# Designing a minibinder against a MerR family regulator

The surface covered by the binder lay on a MerR family transcriptional regulator from Dyadobacter. It consisted of helices joined by a short loop, with leucines and isoleucines set among charged side chains.

Target sequence: MENDQLIAIEVFCTNYNVEYAFVESLQEHDLIDTVIVDNTRFLQIPQLHRIERIIRLHHDLDINLEGIEAIQSLLGRIEHLDREIASLRNRLRFYETGL

Starting binder, 68 residues: SLQAMTKVARDAFNAYLAIYLAVQAEEEEAGGGETEEEREEREERELELEMPLIPLVFILLYLEEQFA

Backbone model:
């Protein structure tokens, strides 16, 4: 169950001065996650920093949504490798302590 | 300038991205039935295309923060 604060997409569009159709495009490219409550679609407030970055990449840097998809995919690969490195370091730390 | 650095980084990213997306579209048309050797070659080609994009991603994210 969605347990954090939610914001209706229409309210988000008004507050950030963006088109509803643009937010729909983000959803269609799987760039954002939405939640449906009582036939109304919401954004998760903890995810807004990600959406704000997407807006800046698109608006300020003129990167299309396909490029933003590529950016998110590459970042996901880097995050996965980071987790793998952390796991290997934790195993080495255990071995070095001799426990 | 910030504006000039942004243009250079964006143009380079878009150029490499266009190649990356074209290869992805060709692989989708090829469809399934892939051998293990074909999969390994595809993965190697994907890495070669991704390698120049990764530094550009970080440069773009840095530049994006300068506008926030």
């Amino acid at each position: 169950m969605e347990n954090d604060q939610l914001i209706a997409i229409e309210v988000f569009c008004t507050n950030y001065n963006v088109e509803y159709a643009f937010v729909e495009s983000l959803q269609e490219h799987d760039l954002i996650d939405t939640v449906i409550v009582d036939n109304t679609r919401f954004l998760q407030i903890p995810q807004l920093h990600r959406i704000e970055r997407i807006i800046r990449l698109h608006h300020d840097l003129d990167i299309n949504l396909e490029g933003i998809e590529a950016i998110q995919s590459l970042l996901g690969r880097i995050e996965h490798l980071d987790r793998e490195i952390a796991s290997l370091r934790n195993r080495l730390r255990f071995y070095e302590t001799g426990l | 300038s910030l504006q000039a650095m942004t243009k250079v980084a964006r143009d380079a990213f878009n150029a490499y991205l266009a190649i990356y997306l074209a290869v992805q579209a060709e692989e989708e048309e090829a469809g399934g039935g892939e051998t293990e050797e074909e999969r390994e070659e595809r993965e190697e080609r994907e890495l070669e295309l991704e390698m120049p994009l990764i530094p550009l991603v970080f440069i773009l994210l840095y530049l994006e923060e300068q506008f926030a």

All structures and effects on binding were computed, not measured. Each mutant was built from and compared with the reference, the best design so far. Residues belong to the binder unless assigned to the target.

## 1. Tyr20Phe + Glu64Phe

In the prediction, this mutant seemed to bind less strongly than the starting reference. It removed a hydroxyl from helix 1 and a negative charge from helix 2. Neither design could be placed reliably on the target, so no contacts explained the result.

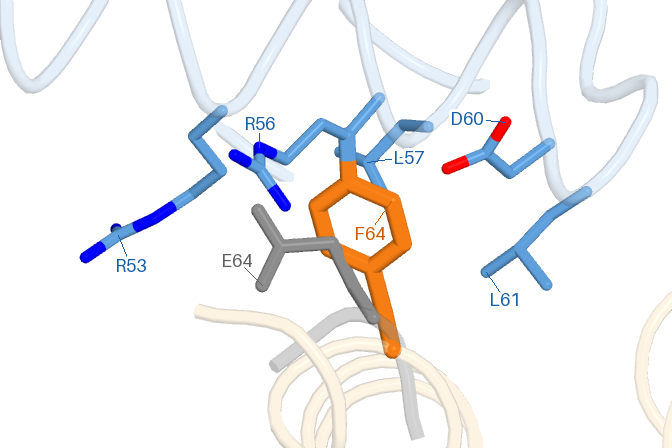
Glu64Phe, with the old side chain gray, the new one orange, and target Arg53, Arg56, Leu57, Asp60 and Leu61 blue. The close-ups each come from a single predicted structure, whose polar contacts are dashed; the description keeps to bonds found in a majority of the models.

## 2. Leu21Lys + Leu47Phe

Together, these mutations were predicted to disfavor binding. Helix 1 gained a positive charge and helix 2 an aromatic ring, but the binder's position remained uncertain, as did the cause.

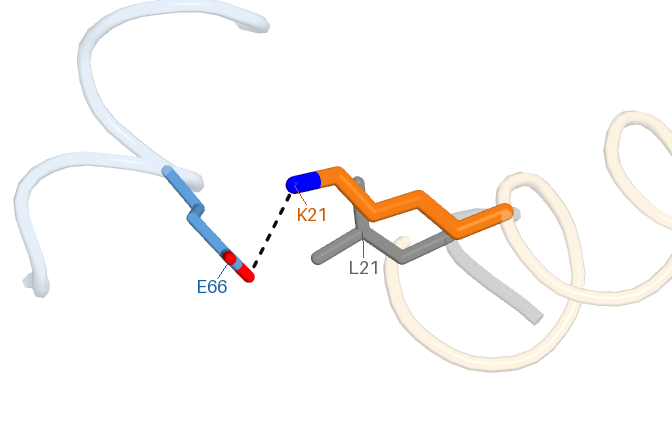
Leu21Lys beside target Glu66.

## 3. Arg10Ala + Leu17Arg + Glu64Asp + Phe67Leu

This combination weakened predicted binding. It moved a positive charge along helix 1, while helix 2 received a shorter acid and lost a ring. There were no dependable contacts to compare.

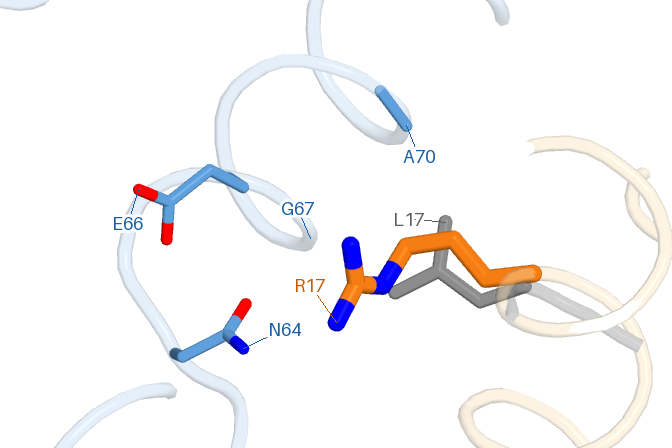
Leu17Arg with target Asn64, Glu66, Gly67 and Ala70.

## 4. Leu60Met + Leu61Glu

In the model, this pair left the binder worse at binding. Glutamate is costly to bury in place of leucine, but without a settled complex, that explanation for the helix 2 changes remained a guess.

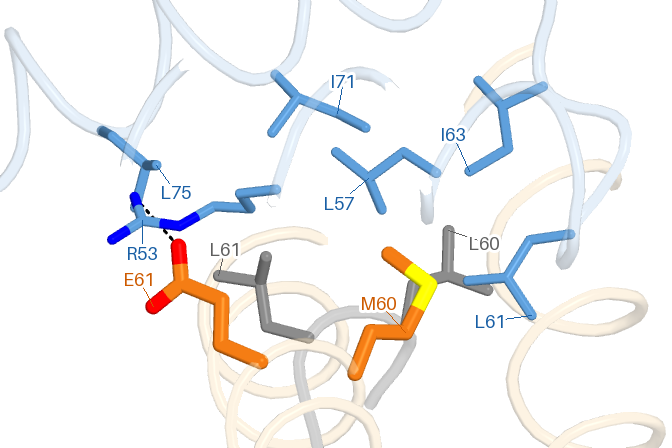
Leu60Met and Leu61Glu near target Leu57, Ile63, Ile71 and Leu75.

## 5. Ile54Phe + Leu60Val

With these mutations, the target was expected to be held more weakly. One nonpolar side chain on helix 2 grew and another shrank, yet docking stayed unresolved and offered no explanation.

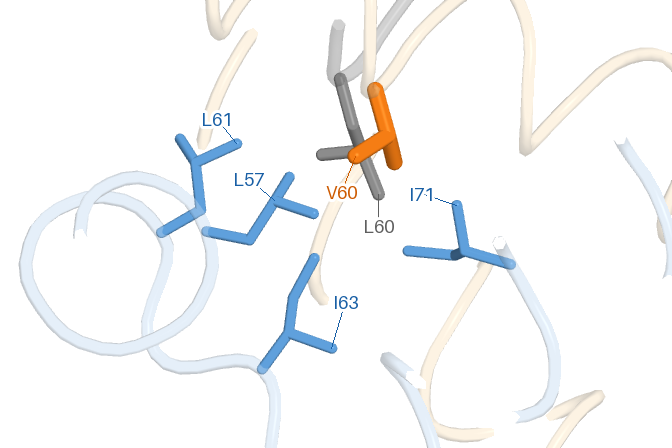
Leu60Val with target Leu57, Leu61, Ile63 and Ile71.

## 6. Glu41Ser + Leu47Ala

This mutant probably bound better, according to the model, and became the reference. The binder now had a defined position, although neither new residue made a lasting target contact. Shortening these helix 2 side chains may have helped indirectly, perhaps through the binder's own fold.

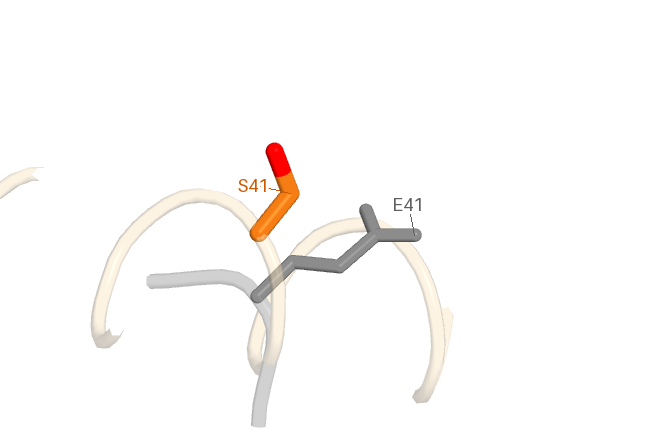
Glu41Ser, with no target residue close enough to draw.

## 7. Val57Trp + Phe67Tyr

The prediction suggested far weaker binding than for the reference. On helix 2, Val57 had packed against target Ile71 and Leu75, and Phe67 against target Asp60 and Leu61. The mutant no longer docked reliably. Tryptophan may have overfilled the valine's space, or the added hydroxyl may have suited its surroundings poorly.

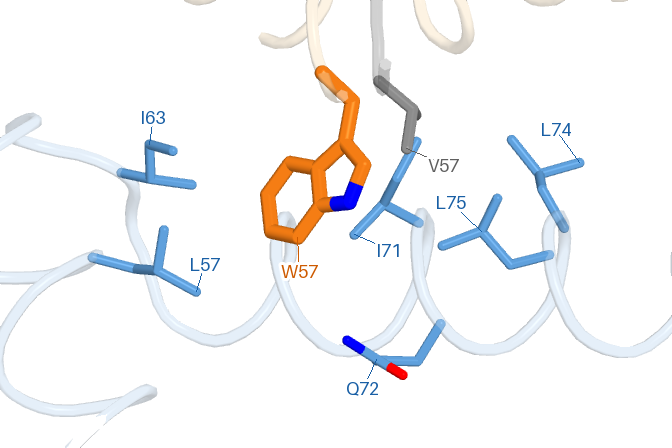
Val57Trp near target Ile71, Leu74 and Leu75.

## 8. Leu17Phe + Glu50Gln + Ile54Asn + Glu64Leu

As a set, these mutations strongly disfavored computed binding. Glu50 and Glu64 had formed salt bridges with target Arg77 and Arg56, respectively. Ile54 had rested on target Ile78, while Leu17 had only grazed target Gly67 and Ala70. No clear binding mode survived, plausibly because both acids were removed and a hydrophobic contact residue became polar.

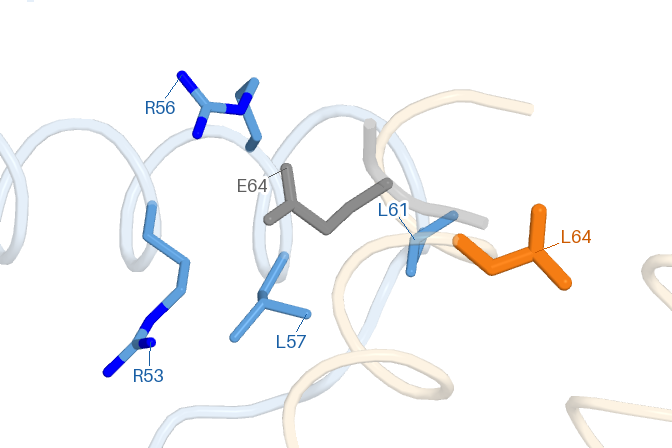
Glu64Leu overlaid on the reference pose, with target Arg53, Arg56, Leu57 and Leu61.

## 9. Phe13Tyr + Phe67Met

This pair greatly weakened modelled binding. Phe13, on helix 1, had lain against target Gly67 and Ile71, and Phe67 had covered target Asp60 and Leu61. The mutant's placement was uncertain. Glycine lets a ring approach the backbone closely, possibly leaving little room for a hydroxyl, though losing the ring at 67 could also have mattered.

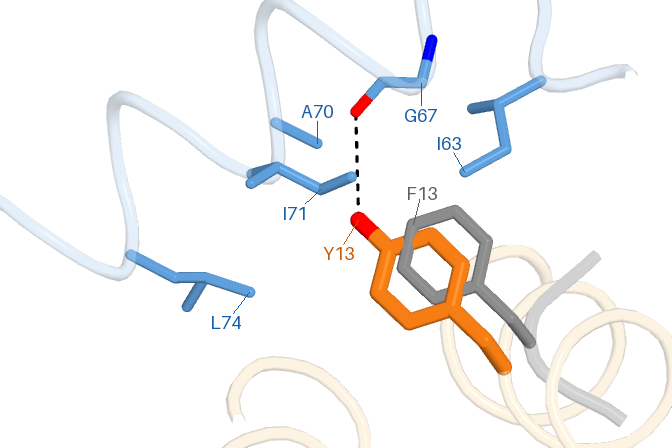
Phe13Tyr near target Gly67, Ala70 and Ile71.

## 10. Thr6Ala + Phe13Met

In the model, these helix 1 mutations left the binder far worse at binding, with no settled position. Thr6 had only brushed target Leu61, so suspicion fell on position 13, where flexible methionine might not reproduce a flat ring's fit against target Gly67 and Ile71.

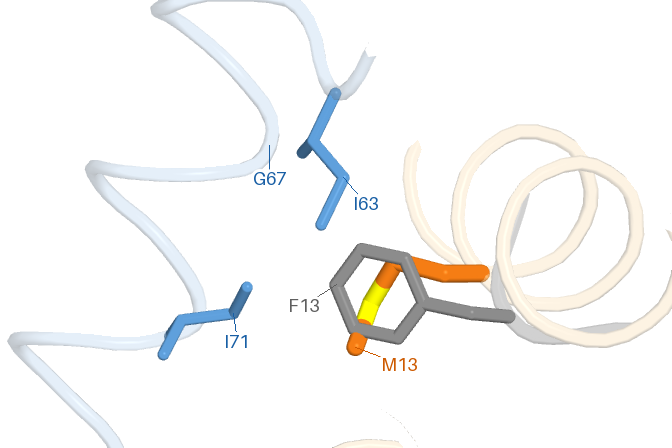
Phe13Met with target Ile63, Gly67 and Ile71.

## 11. Arg10Leu + Phe58Tyr

With this pair, the target was predicted to be held more tightly, and the mutant became the reference. Arg10 had hydrogen-bonded to the backbone of target Leu61 and leaned on target Asp62, whereas Leu10 packed against target Leu61 and Ile63. Tyr58 kept the contact with target Leu75 but lost target Ile78.

Elsewhere, Ile54 reached target Leu74, Leu60 left target Ile63, and Glu64 approached the like charge of target Asp60. The new nonpolar packing may have outweighed the costs.

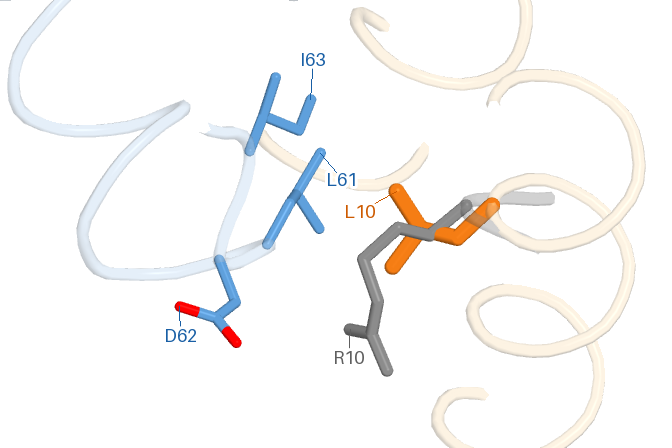
Arg10Leu with target Leu61, Asp62 and Ile63.

## 12. Glu64Trp + Phe67Lys

By the computation, this mutant probably bound far worse. Besides its salt bridge, Glu64 had packed along target Arg56, Leu57 and Leu61, next to Phe67 on target Asp60 and Leu61. Reliable docking disappeared. Any relief of repulsion near target Asp60 apparently could not offset the lost salt bridge and altered packing.

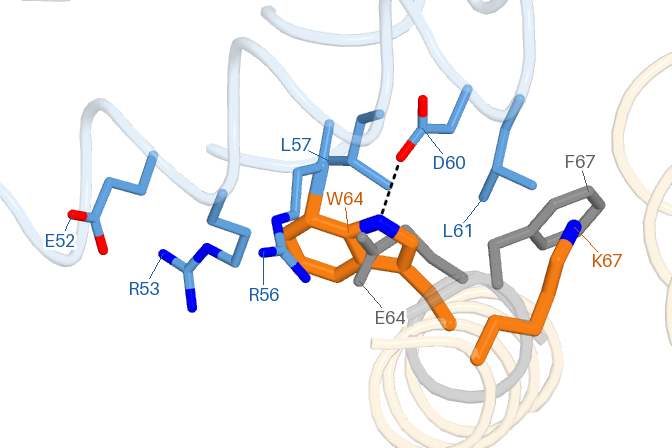
Glu64Trp and Phe67Lys near target Arg56, Leu57, Asp60 and Leu61.

## 13. Ala15Gly + Tyr58Pro

This mutant seemed to bind much less strongly in the model. Ala15 had made no persistent target contact, while Tyr58 had touched target Leu75. Glycine loosens helices and proline interrupts their backbone hydrogen bonds, so a destabilized fold may explain why no definite complex emerged.

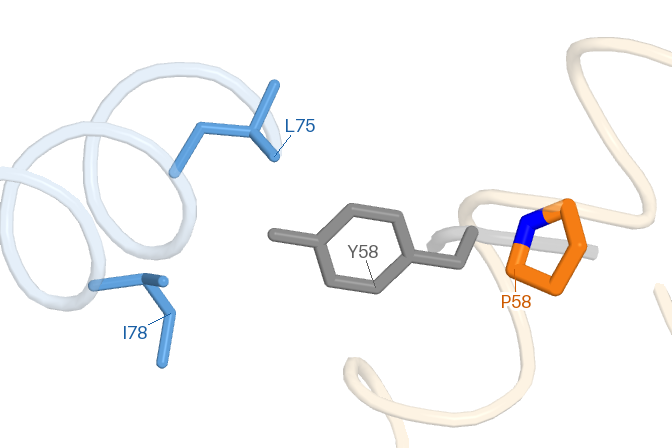
Tyr58Pro overlaid on the reference pose, with target Leu75 and Ile78.

## 14. Glu50Asn + Leu61Trp

Together, these helix 2 mutations heavily disfavored predicted binding. Glu50 had lain on target Leu74 and paired with target Arg77, while binder Leu61 had nestled against target Arg53, Leu57 and Leu75. Asparagine cannot form a salt bridge and tryptophan may have been too bulky, so either could explain the loss of a clear pose.

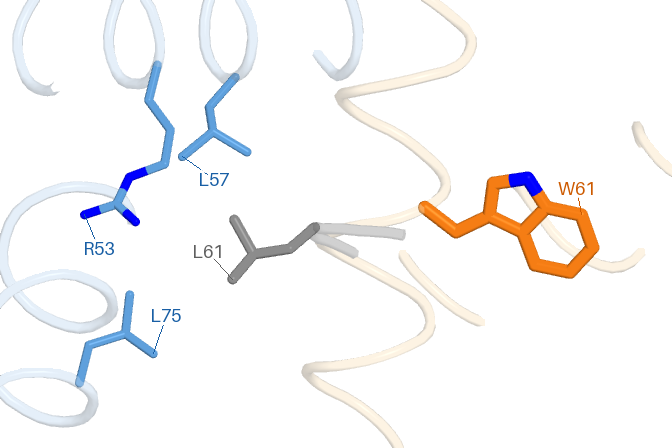
Leu61Trp overlaid on the reference pose, with target Arg53, Leu57 and Leu75.

## 15. Thr6Ile + Leu10Arg + Pro52Lys + Tyr58Leu

These mutations greatly improved predicted binding, and all entered the reference. Ile6 packed against target Leu61, which threonine had merely skimmed. Arg10 recovered its hydrogen bond to that residue's backbone and contacted target Asp62 and Ile63. Position 58 switched from target Leu75 to target Ile78. Lys52, like the proline before it, had no stable target contact, but may have made helix 2 more regular.

Leu17 also settled on target Ala70, and Leu53 and Val57 on target Leu74, while Ile54, Val57 and binder Leu61 lost target Leu74, Leu75 and Leu57, respectively. No single mutation could be credited.

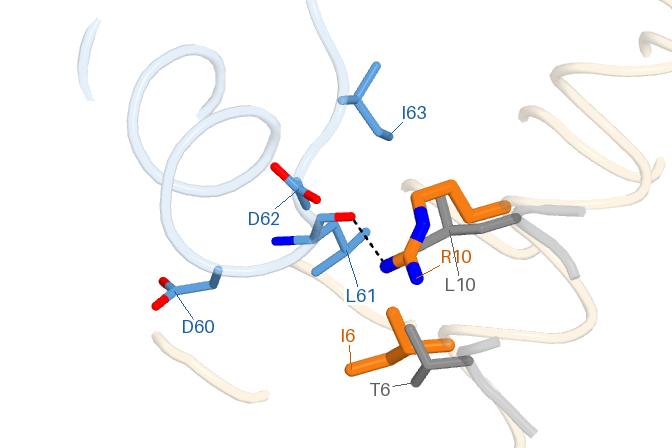
Leu10Arg and Thr6Ile with target Asp60, Leu61, Asp62 and Ile63.

## 16. Phe67Ile + Ala68Asp

In the model, this pair left the binder worse at binding. Ile67 kept target Asp60 but lost target Leu61, and terminal Asp68 gave up alanine's contact with target Arg56 without forming a salt bridge. Among other shifts, Glu64 lost its backbone hydrogen bond with target Arg56 and neared target Asp60. This end of the interface apparently loosened, despite packing regained by Ile54 and Val57.

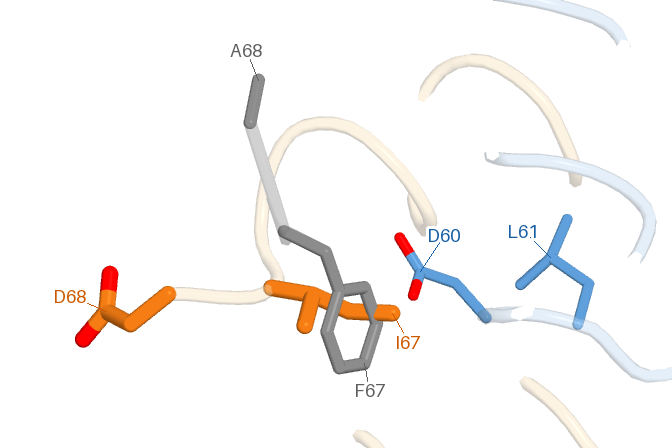
Phe67Ile and Ala68Asp with target Asp60 and Leu61, the old binder overlaid on the new pose.

## 17. Arg10Glu + Leu58Tyr + Leu61Val + Glu64Asp

With this set, the target was expected to be held far more weakly. Glu10 replaced a hydrogen-bond donor beside target Asp62 with a potentially repelling acid. The shorter Val61 and Asp64 may have fallen short of target Leu75 and Arg56, although the mutant could not be placed well enough to tell. Tyr58 replaced a leucine resting on target Ile78, but had been tolerated earlier.

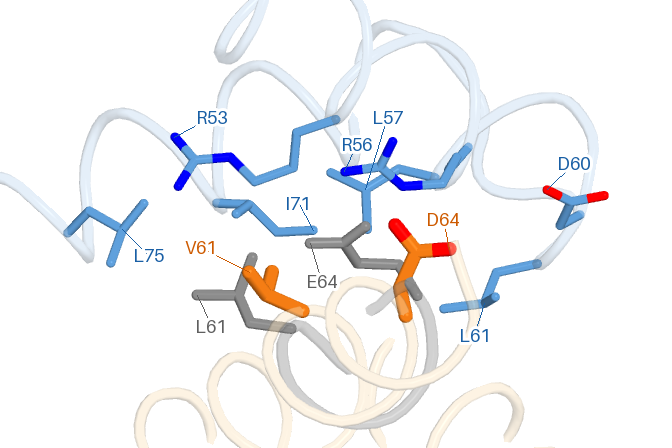
Glu64Asp and Leu61Val overlaid on the reference pose, near target Arg53, Arg56, Leu57 and Leu75.

## 18. Ala18Pro + Ser41Glu

According to the prediction, this mutant probably bound worse. Neither position held a target contact before or after, and new packing of Tyr20 on target Leu74 did not explain the decline. Proline may have disturbed helix 1, or restoring Glu41 may have undone part of the gain in mutant 6.

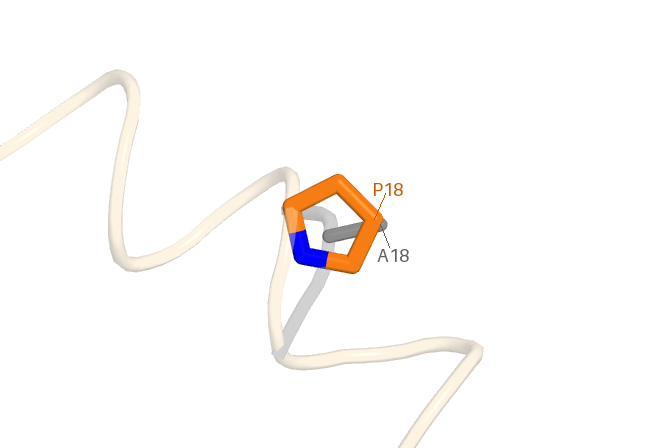
Ala18Pro, with no target residue close enough to draw.

## The final design and what the target wants

Mutant 15 was the best overall, with far better predicted binding than the start and a confidently modelled interface. It carried Thr6Ile + Glu41Ser + Leu47Ala + Pro52Lys + Phe58Leu.

Final sequence: SLQAMIKVARDAFNAYLAIYLAVQAEEEEAGGGETEEERESREEREAELEMKLIPLVLILLYLEEQFA

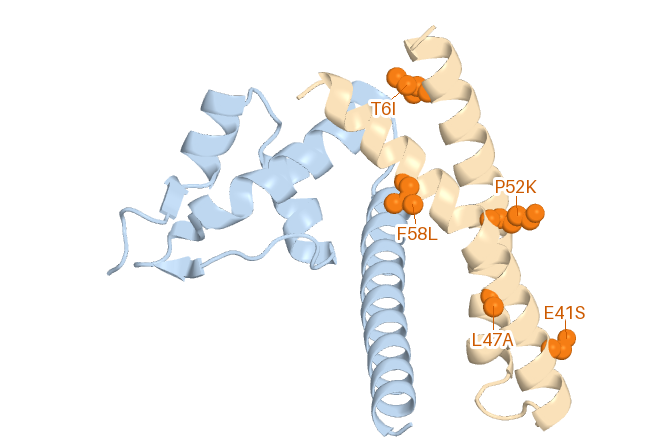
The final complex, with the target pale blue, the binder pale orange, and side chains differing from the start as orange spheres.

Because mutations always came in groups, preferences at single positions were inferred. On helix 1, the predictions favored isoleucine at 6 against target Leu61 and phenylalanine at 13 over target Gly67 and Ile71. Position 10 suited arginine, bonded to the target backbone, although leucine also served.

On helix 2, they favored aliphatic side chains at 53, 54, 57, 58, 60 and 61, covering target Leu61, Ile63, Ile71, Leu74, Leu75 and Ile78. Glutamates at 50 and 64 flanked this strip and paired with target Arg77 and Arg56, while Phe67 covered target Asp60 and Leu61. Away from the target, small residues at 41 and 47 were favored as a pair.

The predictions argued against replacing Phe13, Glu50, Glu64 or Phe67, placing tryptophan at 57 or 61, adding acids at 10 or 68, and putting proline within either helix.